The target is a cupin type-2 domain-containing protein from the Terrabacteria group.

Target sequence, possibly a single domain of the protein: MQVIRWQESNPPDEEELRQKMQEQGLAPYSWSNGPGDTYAVHSHSYDKVLYCVRGSIRFVLPDTPGPEGIIDLEPGDCMILPAGTRHSAFVGPKGVTCMEAQRTPTRRPQGQKQVER

Starting nanobody (VHH), numbered sequentially along the chain: QVQLQESGGGLVQAGGSLRVSCAASGRTISNYAVAWFRQAPGKEREFLAAMDSKTGTGYGDSVRGRFTISRDYAKNSVDLQLDGLRPEDTAVYYCAAALNVESFVNPEDYDYWGQGTQVTVSS

Predicted starting complex, target first:
């Protein structure tokens, strides 16, 4: 798991972030939530590359104890969440807009989704 | 078990607007993630828009700013307003639903699919 903090006082605009991700071979899309939404613990079968564009969002990693398992994203911040990483999410008080792309896992994912019954 | 039926497709001139609707039966759709995809002949299925059971919404890059997804609770439907239509928007438009998805954009995450509705945009 990697967090890349935005180092400038003004975050990049949404089109600049989109272009940056596309130049890396990623296929970004944008999503938004209103204030206060929460998402229960889950994981993904892909690497999530996520930029916060507007607002804020908190991610909590139950398998990473202490403050390192709490990631608050603000505009311009990037989180790279490896496949299989369990996490929950808490949308900030002004809502959030994020830009996300899926990336081929850097290692084999664990706990792949299966329908067994 | 939820069954989905799309409606509202048809022929429209370039620059025009159309509203497609995904009506659900069997269950209240408000507890589901619902997405719209489209597929033109010889092309891969393309993600357009989705919403979940909370306030989450997402849009594909090619339709951002032109298409708007919304719920109609009275009709138990999820609608997609198609504005600024271009001939390149000609396709079969599909509605899909699941209780949980890993990602809005992955068709494989959706368990229930409608039959599709044809949208044809002429110049």
């Amino acid at each position: 798991m990697q967090v890349i903090r935005w180092q400038e006082s003004n975050p990049p605009d949404e089109e600049e972030l989109r272009q940056k991700m596309q130049e890396q071979g990623l296929a970004p899309y944008s999503w938004s939530n209103g204030p206060g939404d929460t998402y229960a613990v889950h994981s993904h079968s892909y690497d999530k590359v996520l930029y916060c564009v507007r607002g804020s969002i908190r991610f909590v990693l139950p398998d990473t104890p202490g403050p390192e398992g709490i990631i608050d994203l603000e505009p311009g911040d990037c989180m790279i969440l490896p496949a299989g990483t369990r996490h929950s999410a808490f949308v900030g008080p002004k809502g959030v807009t994020c830009m996300e792309a899926q990336r081929t896992p850097t290692r084999r994912p664990q706990g792949q989704k299966q329908v067994e019954r | 078990q939820v069954q989905l039926q799309e409606s509202g497709g048809g022929l429209v001139q370039a620059g025009g607007s159309l509203r497609v609707s995904c009506a659900a039966s069997g269950r209240t759709i408000s507890n589901y993630a619902v997405a719209w995809f489209r597929q033109a002949p010889g092309k891969e299925r393309e993600f357009l828009a989705a919403m979940d059971s909370k306030t989450g919404t997402g849009y594909g890059d090619s339709v951002r700013g032109r298409f708007t997804i919304s719920r109609d609770y009275a009709k138990n439907s999820v609608d997609l307003q198609l504005d600024g239509l271009r001939p390149e928007d000609t396709a079969v438009y599909y509605c899909a639903a699941a209780l949980n998805v890993e990602s809005f954009v992955n068709p494989e995450d959706y368990d229930y699919w409608g039959q599709g509705t044809q949208v044809t945009v002429s110049s």

Nothing here is measured in the laboratory: all structures and effects on binding are computational predictions.

## Mutant 1: T55S

The modelled interaction gets stronger with T55S, in the binder's CDR2. Thr55 hydrogen-bonds to the backbone of target Gly34 and, through both side chain and backbone, to target Asp37. Ser55 keeps all these bonds and gives up only the packing against Asp37. The hydroxyl therefore seems to be the useful part, and the methyl group may crowd the site. This becomes the working design.

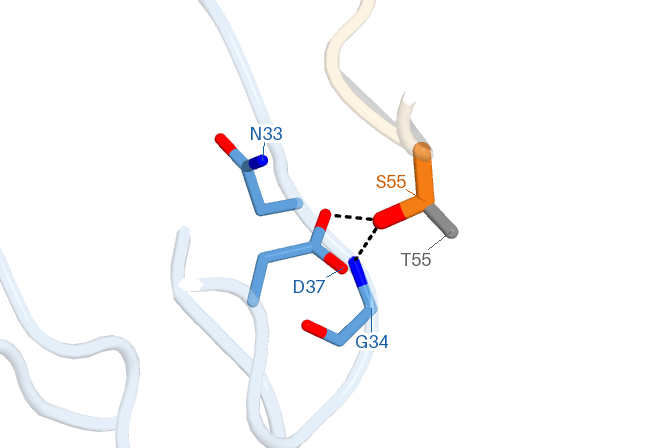
T55S beside target Asn33, Gly34 and Asp37, with the old side chain in gray, the new one in orange and target residues in blue. Throughout, dashed lines are the polar contacts of just the one model drawn; the discussion ignores those that don't recur across predictions.

## Mutant 2: S55T/E102D

The calculation strongly disfavors S55T/E102D. The pair restores threonine in CDR2 and shortens Glu102 in CDR3, which normally lies along the target's His44–Ser45–Tyr46 loop. No reliable bound structure emerges, so the loss cannot be traced to particular contacts or to either mutation. The working design keeps Ser55 and Glu102.

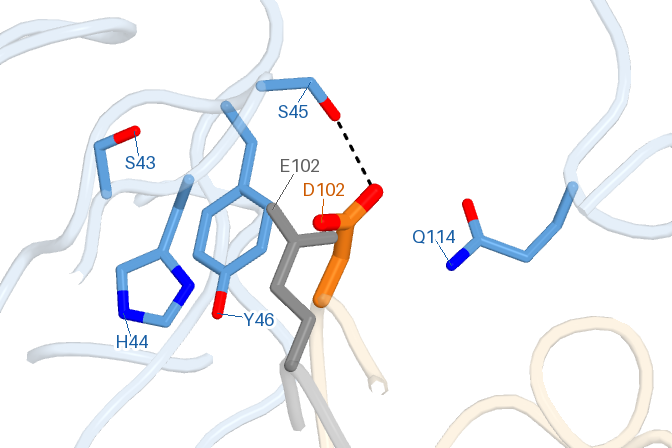
E102D with target Ser43, His44, Ser45, Tyr46 and Gln114.

## Mutant 3: E102D

With E102D alone, the modelled interaction gets weaker. Glu102 packs along the target loop, bonds to Ser45 and its backbone, and uses its own backbone to bond to His44 and Tyr46. Asp102 retains only the backbone bond to Tyr46. The charge is unchanged, so in this setting the shorter side chain probably leaves the carboxylate poorly placed. Glu102 stays.

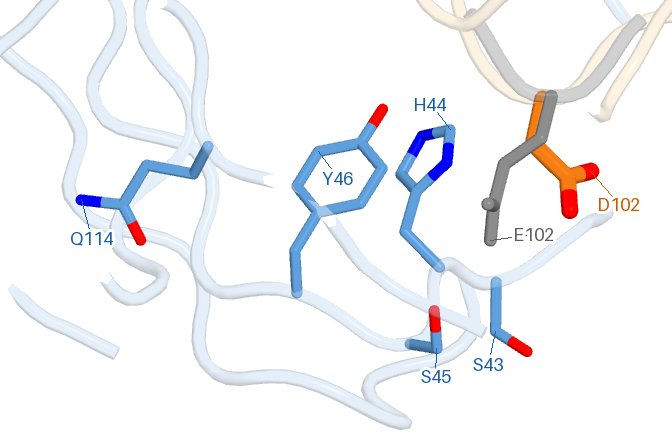
Target Ser43, His44, Ser45, Tyr46 and Gln114 around E102D.

## Mutant 4: G56F/E102D

G56F/E102D is heavily disfavored by the calculation. Gly56 in CDR2 only grazes target Ser32, Asn33, Asp37 and Tyr39, and the mutant puts a large ring there while also shortening the CDR3 acid. The prediction does not settle on a binding mode, leaving the ring's own effect unknown. The pair is dropped.

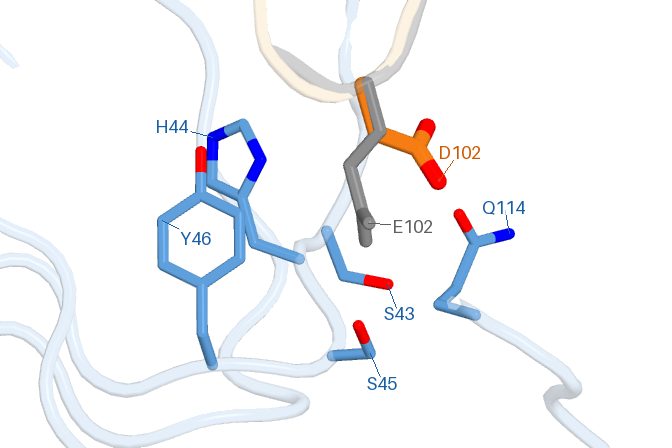
E102D overlaid on the earlier design's pose, near target Ser43, His44, Ser45, Tyr46 and Gln114.

## Mutant 5: S53D/S55T

S53D/S55T makes the modelled interaction much weaker. Ser53 in CDR2 has no lasting contact with the target, while Ser55 holds target Gly34 and Asp37. The mutant cannot be placed with confidence. Threonine at 55 binds in the starting model, so its return is an incomplete explanation, and the new acid is not tested separately. Neither mutation is kept.

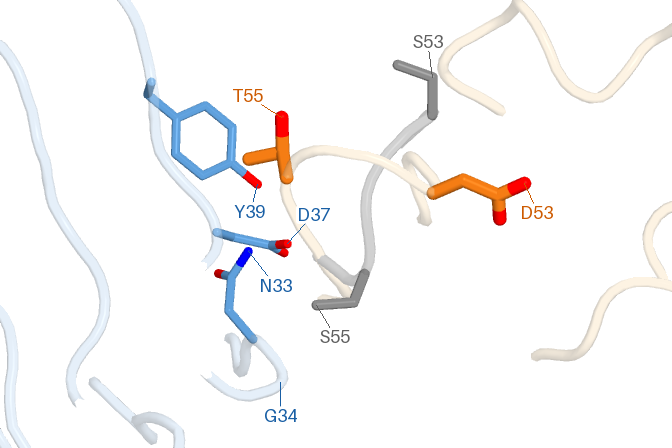
S53D/S55T superimposed on the earlier pose, with target Asn33, Gly34, Asp37 and Tyr39.

## Mutant 6: S55A/T57Q

For S55A/T57Q, the modelled interaction weakens sharply. Gln57 preserves the backbone-to-backbone bond that Thr57 makes with target Ser32, but Ala55 loses the hold on Gly34 and Asp37. Binder Lys54 also loses its bond to the backbone of target Thr38, and binder Arg64 stops packing on target Arg18. The missing hydroxyl is the likelier cause, though a contribution from Gln57 cannot be excluded. The working design is unchanged.

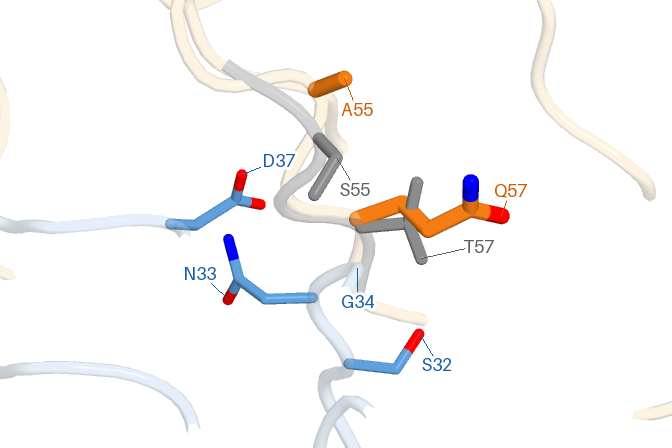
S55A/T57Q alongside target Ser32, Asn33, Gly34 and Asp37.

## Mutant 7: E102S

The calculation disfavors E102S. Ser102 keeps the backbone bonds to target His44 and Tyr46, but the packing along the loop and the bonds to Ser45 disappear. Elsewhere, binder Phe104 gains packing on target Trp31, and binder Asn106 a bond to target Gln102. These gains apparently do not replace what the acidic side chain supplies, and Glu102 remains.

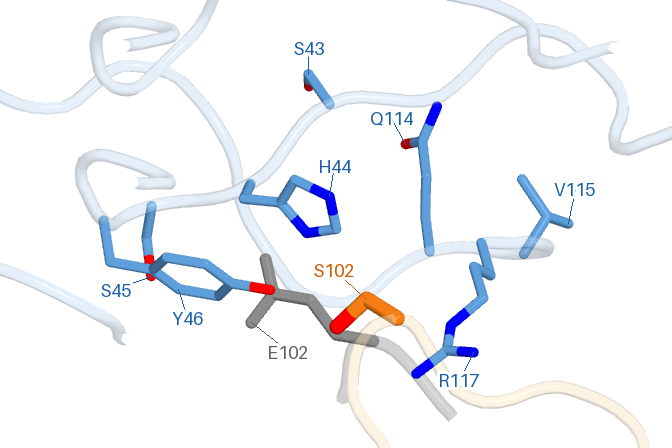
E102S with target Ser43, His44, Ser45, Tyr46, Gln114, Val115 and Arg117.

## Mutant 8: Y59N

Y59N, in CDR2, gives a weaker modelled interaction. The backbone pairing with target Ser30 survives, but the binder shifts. Its Glu102 loses bonds to target Ser45 and Tyr46, and its Ser103 comes off Tyr46, although Phe104 picks up target Trp31. The tyrosine ring may help set the binder's orientation, even though the residue's direct bond uses only backbone. Tyr59 is retained.

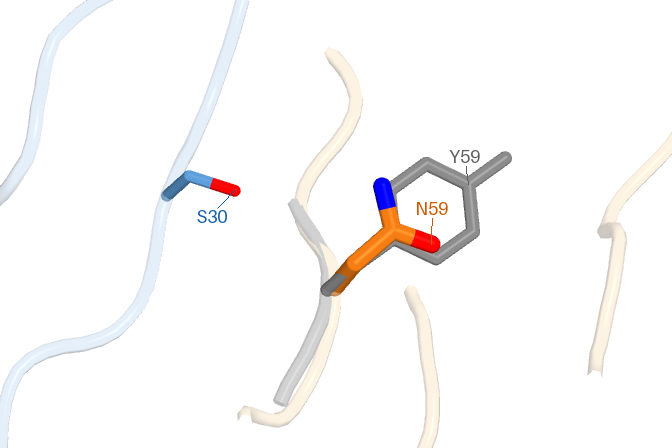
Y59N next to target Ser30.

## Mutant 9: F104M

The modelled interaction is essentially unchanged by F104M. Phe104 in CDR3 packs on target Tyr29, and the more flexible methionine reaches both Tyr29 and Trp31. Either hydrophobic side chain seems to suit this aromatic surface, and the added contact brings no clear advantage. The working design keeps Phe104.

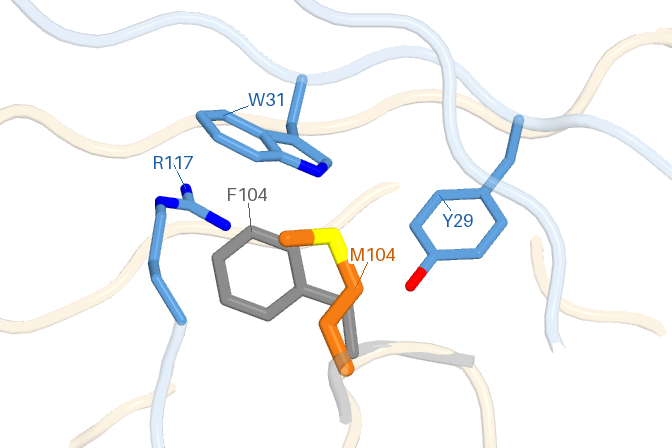
F104M with target Tyr29, Trp31 and Arg117.

## Mutant 10: G56H

G56H is strongly disfavored by the calculation. A polar imidazole replaces a glycine that lightly brushes target Ser32, Asn33, Asp37 and Tyr39, and no dependable pose results. Histidine may find no partners for its ring nitrogens here, but there are no contacts to check this against. It is not adopted.

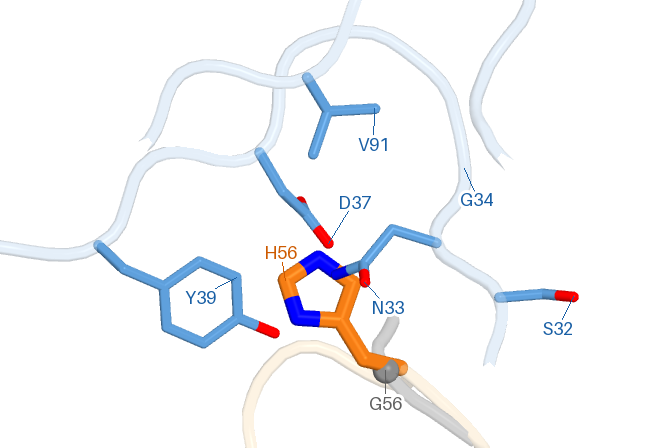
G56H laid onto the earlier pose, among target Ser32, Asn33, Gly34, Asp37, Tyr39 and Val91.

## Mutant 11: E108L/D109H

A much weaker modelled interaction follows E108L/D109H. Both CDR3 acids are peripheral: Glu108 just grazes target Val115, and Asp109 has no consistent partner. Even so, the mutant has no well-defined bound structure. The original contacts do not explain this, though a change in loop shape or overall charge might. Both acids stay.

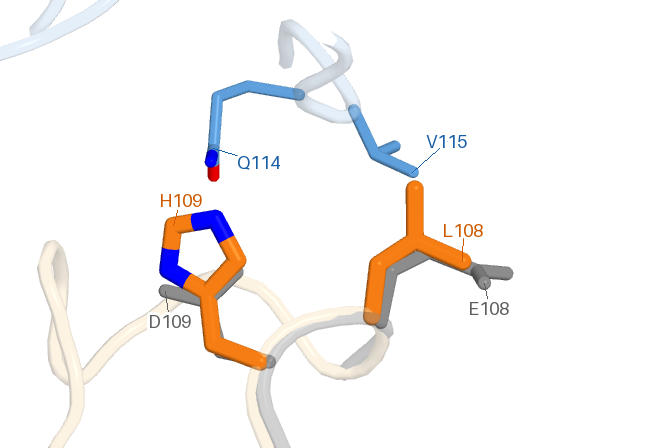
E108L/D109H overlaid on the earlier pose, near target Gln114 and Val115.

## Mutant 12: G56F

On its own, G56F is favored by the calculation. Where glycine makes only glancing contact, Phe56 packs on target Trp31, while binder Phe104 stops packing on target Tyr29. Since histidine fares so poorly here, the benefit probably comes from a nonpolar ring meeting the tryptophan, and not simply from added bulk. The poor result of mutant 4 thus does not reflect Phe56 alone. The working design now carries T55S/G56F.

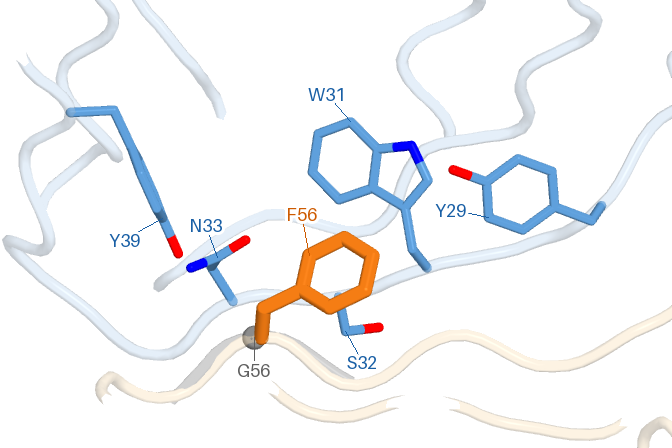
G56F with target Tyr29, Trp31, Ser32, Asn33 and Tyr39.

## Mutant 13: S53D/E102D

Adding S53D/E102D makes the modelled interaction stronger. Asp102 now bonds to target His44, Ser45 and the Ser45 backbone, packs on His44, and holds His44 and Tyr46 through its own backbone. Compared with Glu102, it gains a bond to His44 and loses packing on Ser45. Binder Lys54 trades its bond to target Thr38 for packing on Asp37.

Asp53, like Ser53, makes no steady contact, yet it is the only difference from mutant 4. It appears to matter indirectly in this combination, in a way the contacts do not explain. Both mutations join the working design.

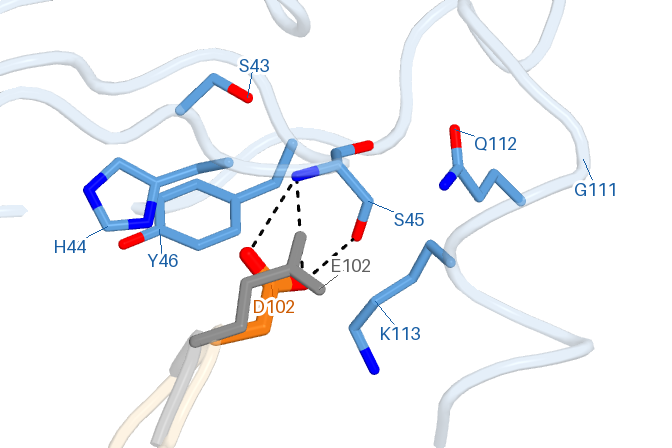
E102D with target Ser43, His44, Ser45, Tyr46, Gly111, Gln112 and Lys113.

## Mutant 14: S55N

The calculation disfavors S55N by a wide margin. The small hydroxyl that bonds to target Gly34 and Asp37 gives way to a larger amide, and the complex is no longer predicted with confidence. Together with serine's advantage over threonine, this suggests a tight site where polarity alone is not enough. Ser55 stays.

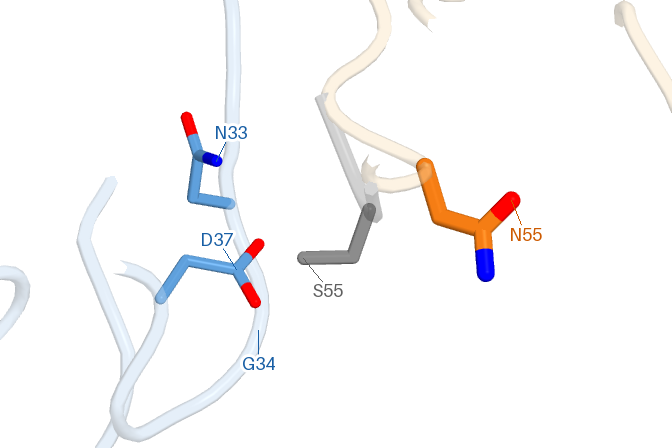
S55N superimposed on the earlier pose, beside target Asn33, Gly34 and Asp37.

## Mutant 15: D102N

With D102N, the modelled interaction gets far weaker. Asn102 still bonds to and packs on target His44 and adds a bond to the Ser43 backbone, but it loses Ser45 and Tyr46. Binder Asp52 stops packing on target Tyr39, while binder Phe56 and Asp61 gain packing on target Asn33 and Arg18, respectively. As the two side chains are nearly the same size, the loop seems to prefer a carboxylate, whose oxygens can both accept hydrogen bonds. Asp102 is kept.

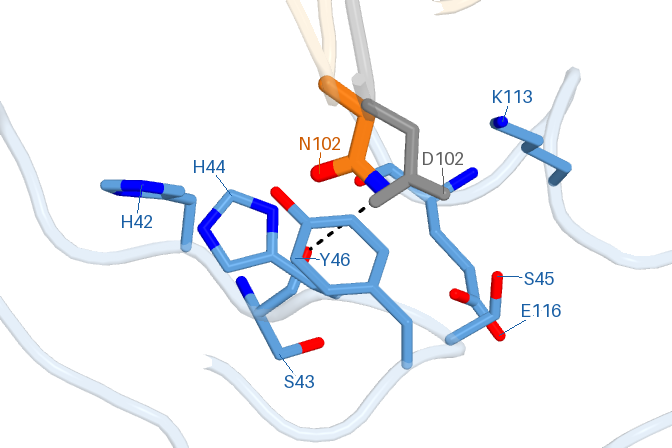
D102N with target His42, Ser43, His44, Ser45, Tyr46, Lys113 and Glu116.

## Mutant 16: D53R

D53R is heavily disfavored by the calculation. It puts a long, positive side chain at a CDR2 position with no steady target contact, and no trustworthy pose is found. No direct bond of Asp53 accounts for the loss, so an effect on CDR2 shape or local charge is only a possibility. The working design retains Asp53.

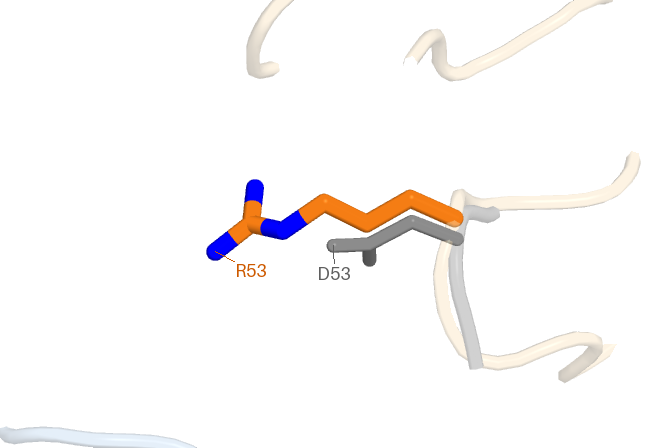
D53R laid onto the earlier pose, with no target residue near enough to be drawn.

## Mutant 17: D102L/S103N

D102L/S103N greatly weakens the modelled interaction. Asn103, like Ser103, packs on target Tyr46 and bonds to target Gln102. Leu102 packs on target His42 but keeps only its backbone bond to His44 from the former network. Binder Phe47 comes off target Tyr29, while binder Phe56 gains packing on target Asn33 and binder Asp61 a bond to target Gln22. Losing the carboxylate is the more plausible cause, although the mutations are not separated. Neither is carried forward.

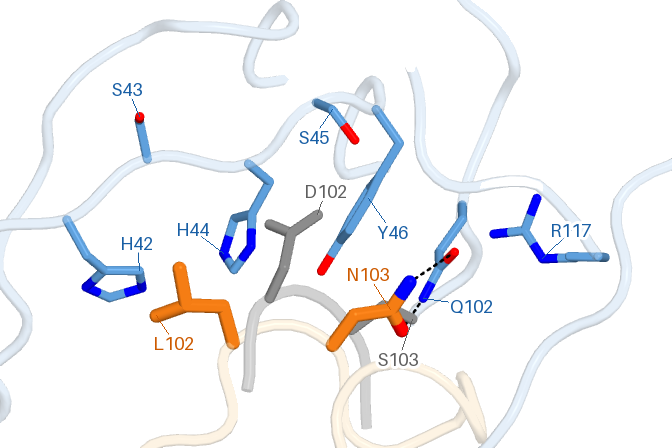
D102L/S103N with target His42, Ser43, His44, Ser45, Tyr46, Gln102 and Arg117.

## What the predictions favor

The best design overall is mutant 13, carrying S53D/T55S/G56F/E102D. The calculation favors it strongly over the starting nanobody and predicts its interface with confidence.

Final sequence: QVQLQESGGGLVQAGGSLRVSCAASGRTISNYAVAWFRQAPGKEREFLAAMDDKSFTGYGDSVRGRFTISRDYAKNSVDLQLDGLRPEDTAVYYCAAALNVDSFVNPEDYDYWGQGTQVTVSS

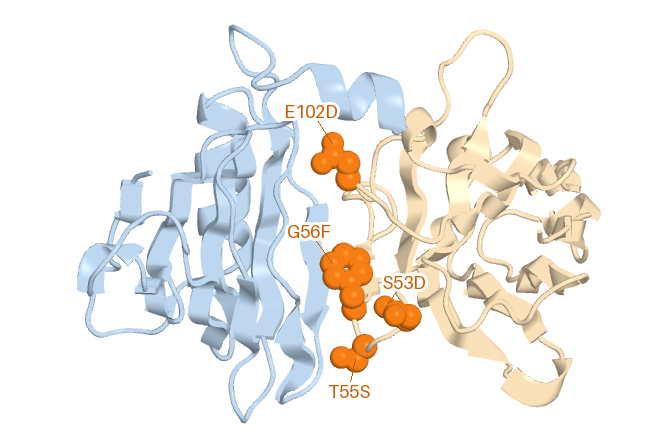
The whole final complex, with the target in pale blue, the binder in pale orange and the side chains that differ from the start as orange spheres.

The predictions favor a CDR2 that runs along the target's strand, with the backbones of Thr57 and Tyr59 paired to target Ser32 and Ser30. Position 55 does best with a small hydroxyl for target Gly34 and Asp37, position 56 with a nonpolar ring for target Trp31, and position 59 with tyrosine over asparagine. Binder Asp52 and Lys54 cover target Tyr39.

In CDR3, the target's His44–Ser45–Tyr46 loop favors an acid at binder position 102. Glutamate is preferred before Asp53 and Phe56 are present, while aspartate works in their company, so these three are best carried together. Binder Ser103 meets target Tyr46 and Gln102, and position 104 accepts phenylalanine or methionine in the setting tested. Binder Val105 and framework Phe47 pack on target Tyr29, and framework Asp61 and Arg64 form salt bridges with target Arg18 and Glu14, though none of these four is varied.

The predictions argue against neutral residues at 102, enlarging the side chain at 55 or probably removing its hydroxyl, histidine at 56, arginine at 53, and replacing Glu108 and Asp109 together with leucine and histidine. Positions with little or no target contact should not be assumed free to change.